# Shaping a minibinder for a HigA antidote protein

The target is an addiction module antidote protein of the HigA family, from Pseudomonadota.

Target sequence: MMHNPPHPGELLRDEVIGALDLSVTEAASRLAMSRVALSRVLNGKAGISPDLAVRLEQAGASTARAWLAMQANYDLWCAMQHKQPPVRRLQDATDETGTADAYGHA

Starting binder sequence: SSSSSSRREILRELEEEVEEMKEELREALEKAQEYLKENGGDAFSKEEELYIRVSEKIEEVLEEQEEAIREALRS

This is the structural model for those sequences.
């Protein structure tokens, strides 16, 4: 039925680093980051940051925009899988009678 | 209710964002392939091959994201 898209770090782990037969240590060195920081991304514990996305493009792994978009889509999808706390509209839609909590009008 | 309507609106916007990125990535892929074709007299470079391959894999993930969003919109 409904099914989660993969974490973008899985693609980096499997289709970039793994496919090139690089160790995590060597990949981290080439991407100018610590092994620990890269490992967190590859294991889905951290997202692909804008800095990492730029470095991936500079390293020849597609475009920074594609990595960032994929990550942003994943993050928004995940945020939508859980219930958010109640929020109030930033602009009241009421005429004169008080607080409105309905979209478009009170 | 308003939260259910808001959820569907966000999902629809996300679907549009995913589709737009897929199109942008396809354009980038076409340019890279044309560059390789025009410069392939030196043999393709491993760098261009990597770029194309990773871009194709990202497109596959974007398609998975789009499918998940479409399933959510259908329910």
């Amino acid at each position: 039925m409904m099914h989660n898209p993969p974490h973008p770090g899985e693609l980096l782990r499997d289709e970039v680093i793994g496919a090139l037969d690089l160790s995590v240590t060597e990949a981290a060195s080439r991407l100018a980051m610590s092994r620990v920081a890269l490992s967190r991304v590859l294991n889905g514990k951290a997202g692909i940051s804008p800095d990492l996305a730029v470095r991936l493009e500079q390293a020849g792994a597609s475009t920074a925009r594609a990595w960032l978009a994929m990550q942003a889509n994943y993050d928004l999808w995940c945020a939508m899988q859980h219930k958010q706390p109640p929020v109030r509209r930033l602009q009241d839609a009421t005429d004169e009678t008080g607080t409105a909590d309905a979209y478009g009008h009170a | 209710s308003s939260s259910s309507s808001s959820r569907r609106e966000i999902l629809r916007e996300l679907e549009e964002e995913v589709e737009e990125m897929k199109e942008e990535l396809r354009e980038a892929l076409e340019k890279a392939q044309e560059y390789l074709k025009e410069n392939g007299g030196d043999a393709f470079s491993k760098e261009e091959e990597l770029y194309i391959r990773v871009s194709e894999k990202i497109e596959e993930v974007l398609e998975e994201q789009e499918e998940a969003i479409r399933e959510a919109l259908r329910s």

All structures and binding effects described here are computed predictions, and none has been measured in an experiment.

## The binder's second helix and the patch around target Ser62

Q: Is making the binder mutations Leu50Tyr, Val54Phe, Ser55Gln and Ala68Met a good idea or a bad idea for binding?

A: A bad idea: predicted binding drops sharply, so the starting design remains the current lead. Tyr50 adds a hydrogen bond to the backbone of target Glu15, and Phe54 reaches target Leu11 and Glu15. However, Gln55 loses the serine's hydrogen bond to target Ser62, and Met68 leaves target Trp77 for Asn4 and Pro5. Binder Arg7 and Ile10 also let go of target Met80, suggesting that the added bulk changes how the binder sits.

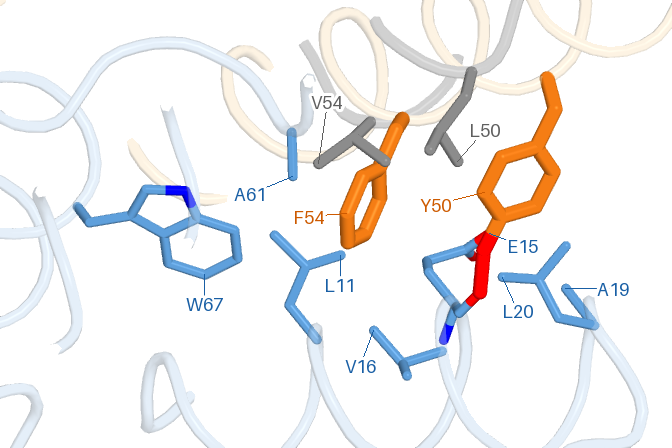
Val54Phe and Leu50Tyr near target Glu15, Val16 and Leu20, with old side chains in gray, new ones in orange and target residues in blue. Here and below, any dashes link polar atoms that lie close in one sampled model; the discussion ignores those that don't recur across predictions.

Q: Which label fits Ser55Glu with Ile58Ser: beneficial, detrimental or neutral?

A: Detrimental to predicted binding, so neither is kept. Binder Ile58 rests among target Leu11, Ala66, Trp67 and Met70. Serine retains only Met70 from that group, though it hydrogen-bonds to target Ser62. Glu55 finds no lasting partner, and the binder shifts. A small polar residue probably covers this hydrophobic patch poorly, but the glutamate may share the blame.

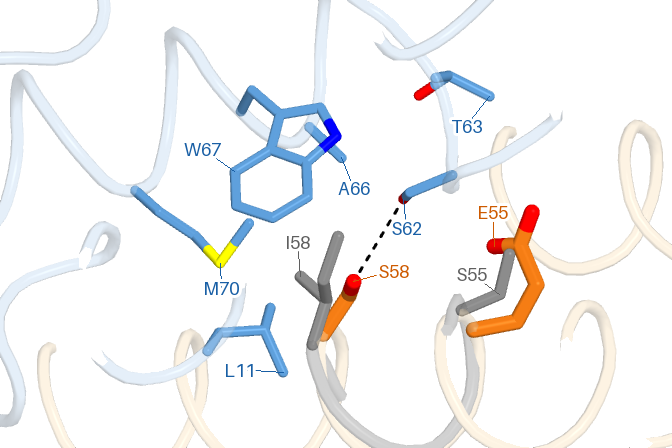
Ile58Ser and Ser55Glu beside target Leu11, Ser62, Trp67 and Met70.

Q: True or false: Met21Val, Arg53Ile, Val54Tyr and Glu64Met together weaken the binder.

A: True, it is predicted to be much weaker, and the current lead stands. Val21 keeps target Ala66 but loses Ala69, while Ile53 cannot make arginine's hydrogen bond to the backbone of target Glu15. Tyr54 gives up target Ser62 and Trp67, and Met64 still touches target Pro6. Both variants with a ring at binder position 54 fare badly, which may mean space there is limited.

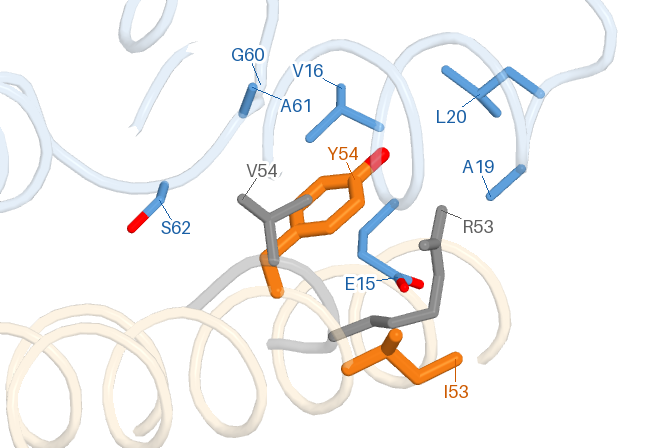
Val54Tyr and Arg53Ile with target Glu15, Val16, Ala61 and Ser62.

Q: How would Arg7His, Met21Gln, Val54Ala and Ser55Arg change the binder's engagement with the target?

A: They greatly weaken modelled engagement and are dropped. Ala54 only grazes target Ser62, where valine also meets Val16, Ala61 and Trp67. Arg55 loses the hydrogen bond to target Ser62, and His7 loses target Met80. A new hydrogen bond from Gln21 to the backbone of target Ala66 apparently cannot compensate.

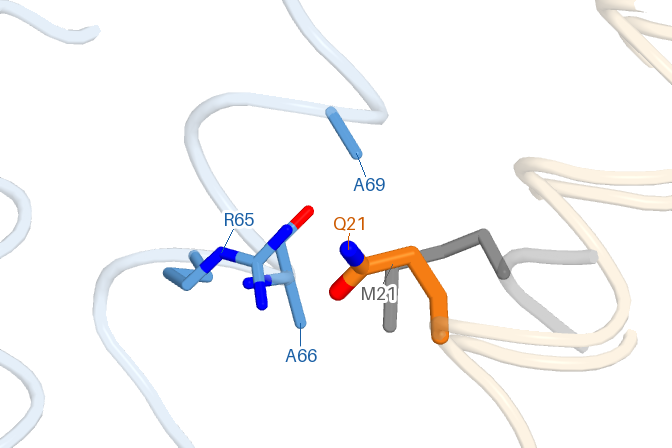
Met21Gln next to target Arg65, Ala66 and Ala69.

## Around target Asn73

Q: Is the Leu14Met and Val18Ile variant a weaker or stronger partner for the target?

A: Much stronger, by prediction, and it becomes the current lead. Met14 keeps leucine's contacts with target Asn73 and Leu76 and, in this model, also reaches Trp77. Ile18 stays against target Asn73, while binder Arg7 gains a hydrogen bond to the backbone of target Met80. A flexible methionine and a slightly larger branched residue plausibly fill the space better, though their contributions cannot be separated.

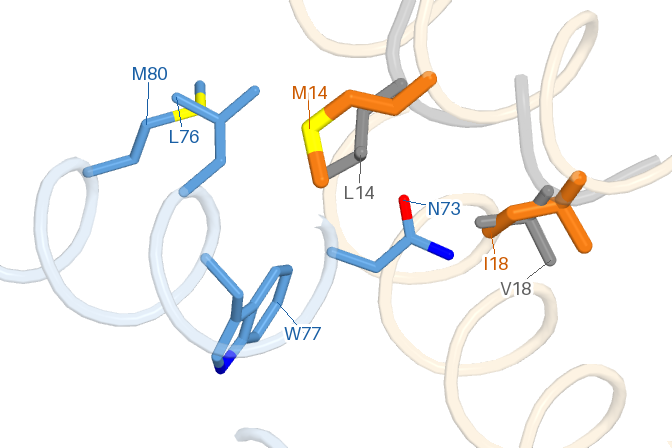
Leu14Met and Val18Ile alongside target Asn73, Leu76, Trp77 and Met80.

Q: Leu11Ile, Ile18Leu, Val61Thr and Gln65Met in the binder: good idea or bad idea?

A: Bad idea; computed binding falls steeply, and the variant is set aside. Binder Ile11 and Leu18 both lose steady contact, a reminder that leucine and isoleucine share a formula but differ in shape. Thr61 loses target Leu11. Met65 touches additional target residues, Pro8 and Tyr74, but forfeits glutamine's hydrogen bonds to target Asn73 and the Met70 backbone, possibly leaving those polar groups unsatisfied.

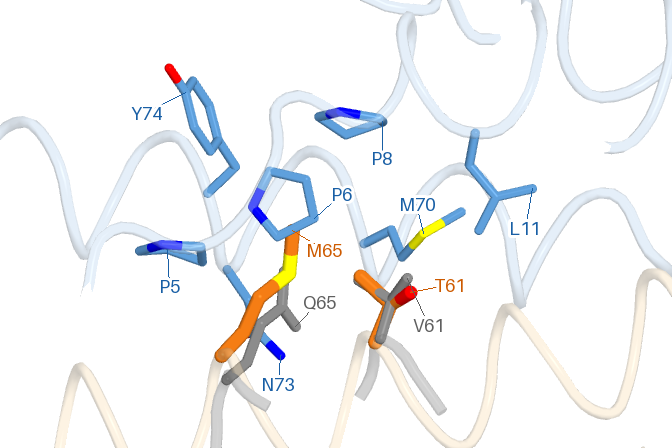
Gln65Met and Val61Thr among target Pro5, Pro6, Met70 and Asn73.

## Along the second helix, from target Leu20 to Trp77

Q: Choose a label for Glu48Val, Leu50Phe, Tyr51Phe and Ala68Leu together: beneficial, detrimental or neutral?

A: Beneficial. Predicted binding improves, and all four join Met14 and Ile18 in the current lead. Where Leu50 touches only target Leu20, Phe50 also covers Val16, Gly60 and Ala61, a largely nonpolar surface that should suit a flat ring. Phe51 stays on target Ser62 and Thr63, Leu68 adds target Pro5 alongside Trp77, and position 48 remains out of contact. Broader coverage may explain the gain, even though binder Val54 loses target Trp67 and binder Val61 loses target Leu11.

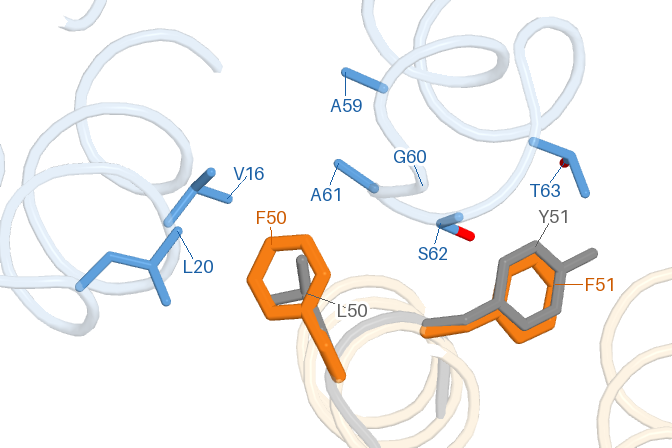
Leu50Phe and Tyr51Phe by target Val16, Leu20, Gly60, Ala61, Ser62 and Thr63.

Q: True or false: the binder mutations Leu11Asn, Glu24Gln, Phe51His and Leu68Ile weaken binding.

A: True, by a wide predicted margin, so none is retained. Asn11 loses target Met80, as does binder Arg7. Neutral Gln24 has a hydrogen bond in place of the salt bridge to target Arg65. His51 bonds to the backbone of target Ser62 but leaves Thr63, while Ile68 keeps leucine's partners. Lost hydrophobic contact and lost charge pairing are both plausible costs.

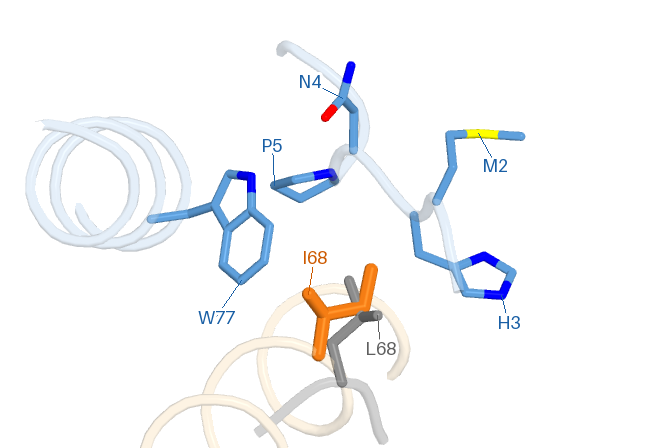
Leu68Ile near target Pro5 and Trp77.

Q: What would Leu11Asp, Met21Glu, Phe50Leu and Gln65Asn do to the binder's engagement?

A: They are expected to weaken it greatly, leaving the current lead in place. Asp11 loses target Met80, Glu21 only brushes target Arg65 and Ala69, and Leu50 retreats to target Leu20 alone. Asn65 still touches target Asn73 but makes neither of glutamine's hydrogen bonds. It has the same amide on a chain one carbon shorter, so reach may matter as much as chemistry.

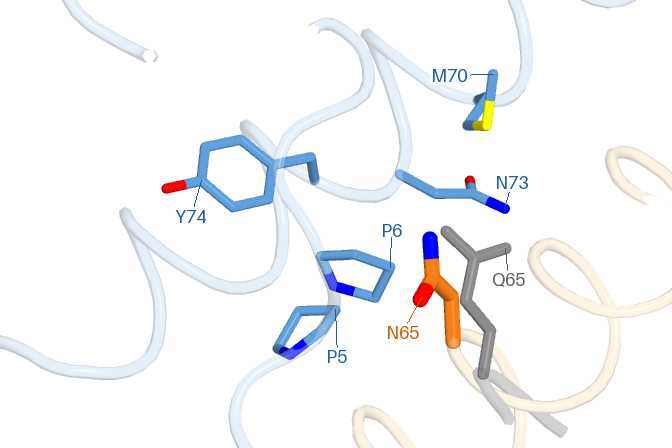
Gln65Asn with target Pro5, Met70 and Asn73.

Q: Do Leu25Trp, Phe50Met, Phe51His and Gln65Leu make a weaker or stronger partner?

A: Far weaker, the prediction says, and the variant is discarded. Trp25 adds target Ala69, but nearby binder Met21 loses target Arg65 and Ala66, perhaps through crowding. Met50 misses target Val16 and Gly60, His51 misses target Thr63, and the Leu65 side chain cannot hydrogen-bond. Methionine, asparagine and leucine at position 65 all accompany large predicted losses, which points to a role for glutamine without isolating it.

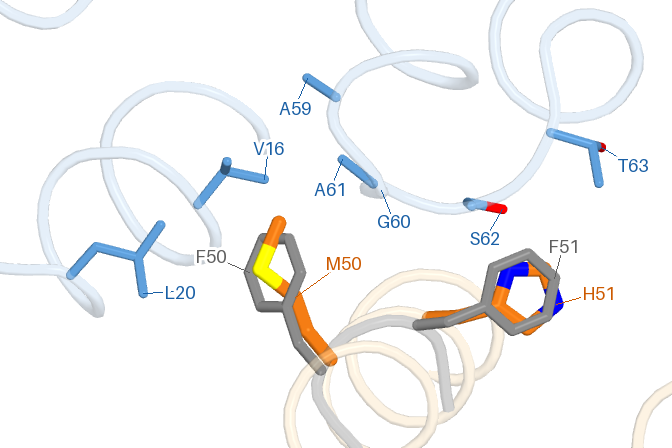
Phe50Met and Phe51His beside target Val16, Leu20, Ala61 and Ser62.

## Both binder helices against the target's Arg65 to Met80 stretch

Q: Good idea or bad idea: Met14Leu with Lys57Leu?

A: Bad idea, as predicted affinity drops, so Met14 and Lys57 stay. Position 14 touches target Asn73 and Leu76 either way, and position 57 still meets target Leu11 and Glu15. Binder Gln65 loses some contact with target Met70, but otherwise the contacts explain little. Losing methionine's flexibility or removing a positive charge near target Glu15 could contribute.

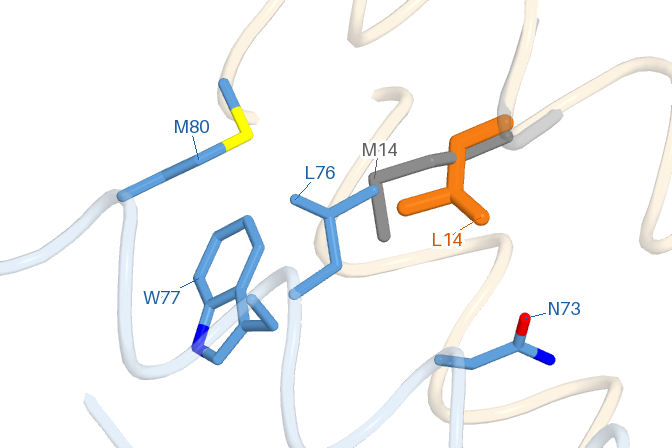
Met14Leu next to target Asn73, Leu76 and Trp77.

Q: Are Ser5Glu, Phe44Asp, Val48Ile and Leu68Ala collectively beneficial, detrimental or neutral?

A: Neutral for predicted binding, and the current lead is unchanged. Binder positions 5, 44 and 48 have no persistent contact before or after. Ala68 gives up target Pro5 but keeps Trp77, and binder Val61 regains target Leu11. This suggests that Leu68 is not essential to the improvement it arrived with.

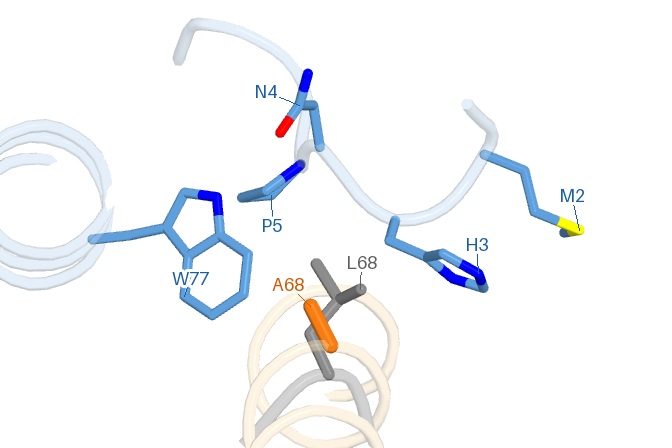
Leu68Ala by target Pro5 and Trp77.

Q: True or false: Ile18His with Leu68Ile makes a weaker binder.

A: True, modelled binding weakens, and neither is adopted. His18 stays against target Asn73 and even adds a hydrogen bond to it. Ile68 keeps target Pro5 and Trp77, although its binder neighbor Ile69 loses Trp77. Burying a polar group means stripping away water, a cost the new bond may not repay, but either mutation could be responsible.

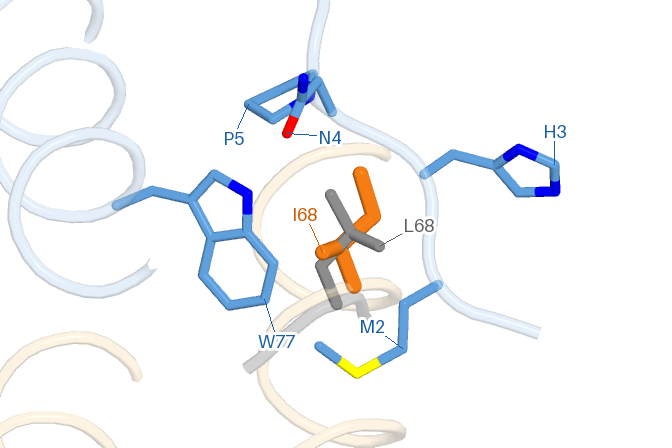
Leu68Ile with target Met2 through Pro5 and Trp77.

Q: How would Met21Asp, Gly40Pro, Ile52Val and Ile69Ala change engagement?

A: They leave predicted engagement about the same and are not carried forward. Asp21 keeps target Ala69 but loses Arg65 and Ala66, while Ala69 of the binder only skims target Trp77. Binder loop position 40 and helix position 52 stay clear of the target. Binder Arg7 also loses its hydrogen bond, so these lost contacts appear to be fairly dispensable.

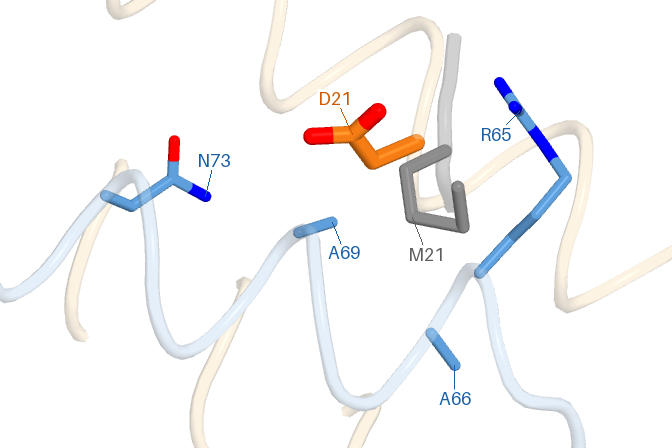
Met21Asp near target Arg65, Ala66, Ala69 and Asn73.

Q: Is a binder carrying Leu11Met, Lys57Met, Leu62Asn and Leu68Ile a weaker or stronger partner?

A: Much weaker, as computed, and the current lead holds. The variant cannot be placed reliably on the target, so its contacts are unknown. In the current lead, binder positions 11, 57, 62 and 68 meet target residues including Met80, Glu15, Met70 and Trp77, respectively. Putting polar asparagine against hydrophobic Met70 is one possible cause.

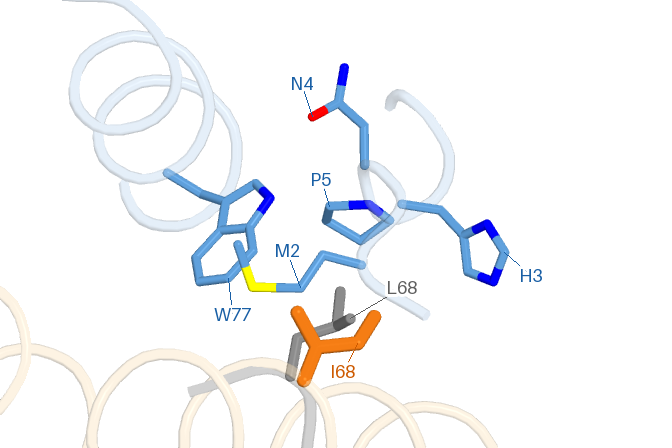
Leu68Ile near target Pro5 and Trp77, with the variant overlaid on the earlier design's pose.

Q: What about Met21Asp with Leu62Phe: good idea or bad idea?

A: Neither, really. Predicted binding holds roughly steady, and the mutations are not kept. Phe62 extends from target Met70 to Ala66 and Ala69, while Asp21 trades target Arg65 and Ala66 for a hydrogen bond to Asn73. Binder Ile10, Met14 and Phe50 each lose some contact, so gains and losses may cancel.

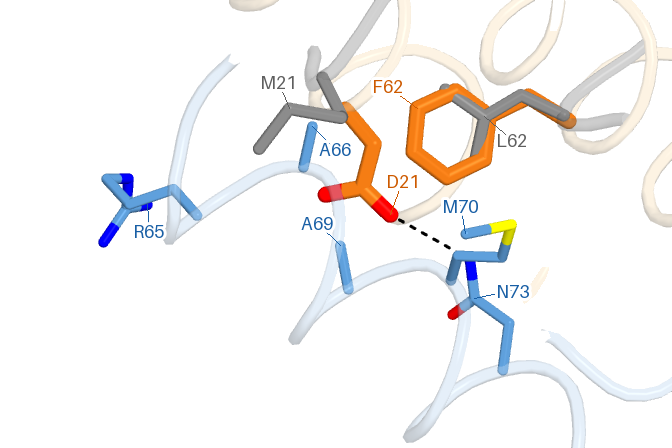
Met21Asp and Leu62Phe among target Ala66, Ala69, Met70 and Asn73.

## The whole interface

The best design overall carries Leu14Met, Val18Ile, Glu48Val, Leu50Phe, Tyr51Phe and Ala68Leu. It is predicted to bind far better than the starting design, with a confidently modelled interface.

Final binder sequence: SSSSSSRREILREMEEEIEEMKEELREALEKAQEYLKENGGDAFSKEVEFFIRVSEKIEEVLEEQEELIREALRS

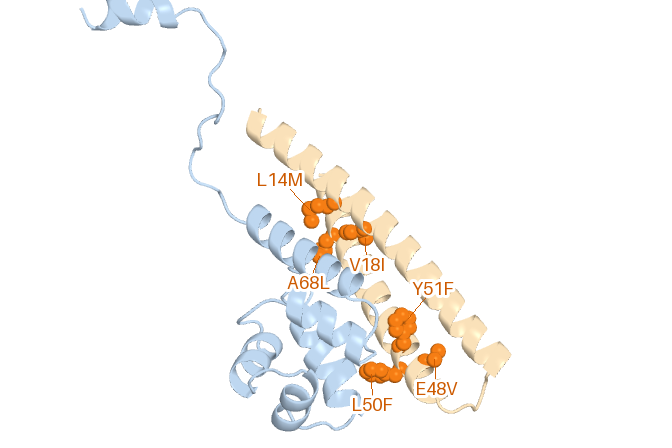
The final complex, with the target in pale blue, the binder in pale orange and side chains that differ from the start as orange spheres.

Because every variant combines mutations, preferences at single positions are inferences. On the binder's first helix, the predictions favor hydrophobic Ile10, Leu11, Met14 and Ile18 along target Asn73, Leu76 and Met80, with acidic Glu24 opposite target Arg65.

On the second helix, they favor aromatic Phe50 over target Val16 and Leu20, another ring at 51, and medium-sized Val54. Small Ser55 supplies a hydrogen bond to target Ser62, Lys57 lies beside target Glu15, and nonpolar residues at 58, 61 and 62 cover target Met70. Gln65 offers the length and amide needed to bond with target Asn73 and the Met70 backbone. Binder positions 21 and 69 look more forgiving, as does alanine at 68.

The predictions lean against polar replacements at binder positions 11, 18, 58 and 62, against a ring or alanine at 54, and against giving up Ser55 or Gln65. They favor extending hydrophobic coverage while preserving the hydrogen bonds of those two residues and keeping both helices seated on the target.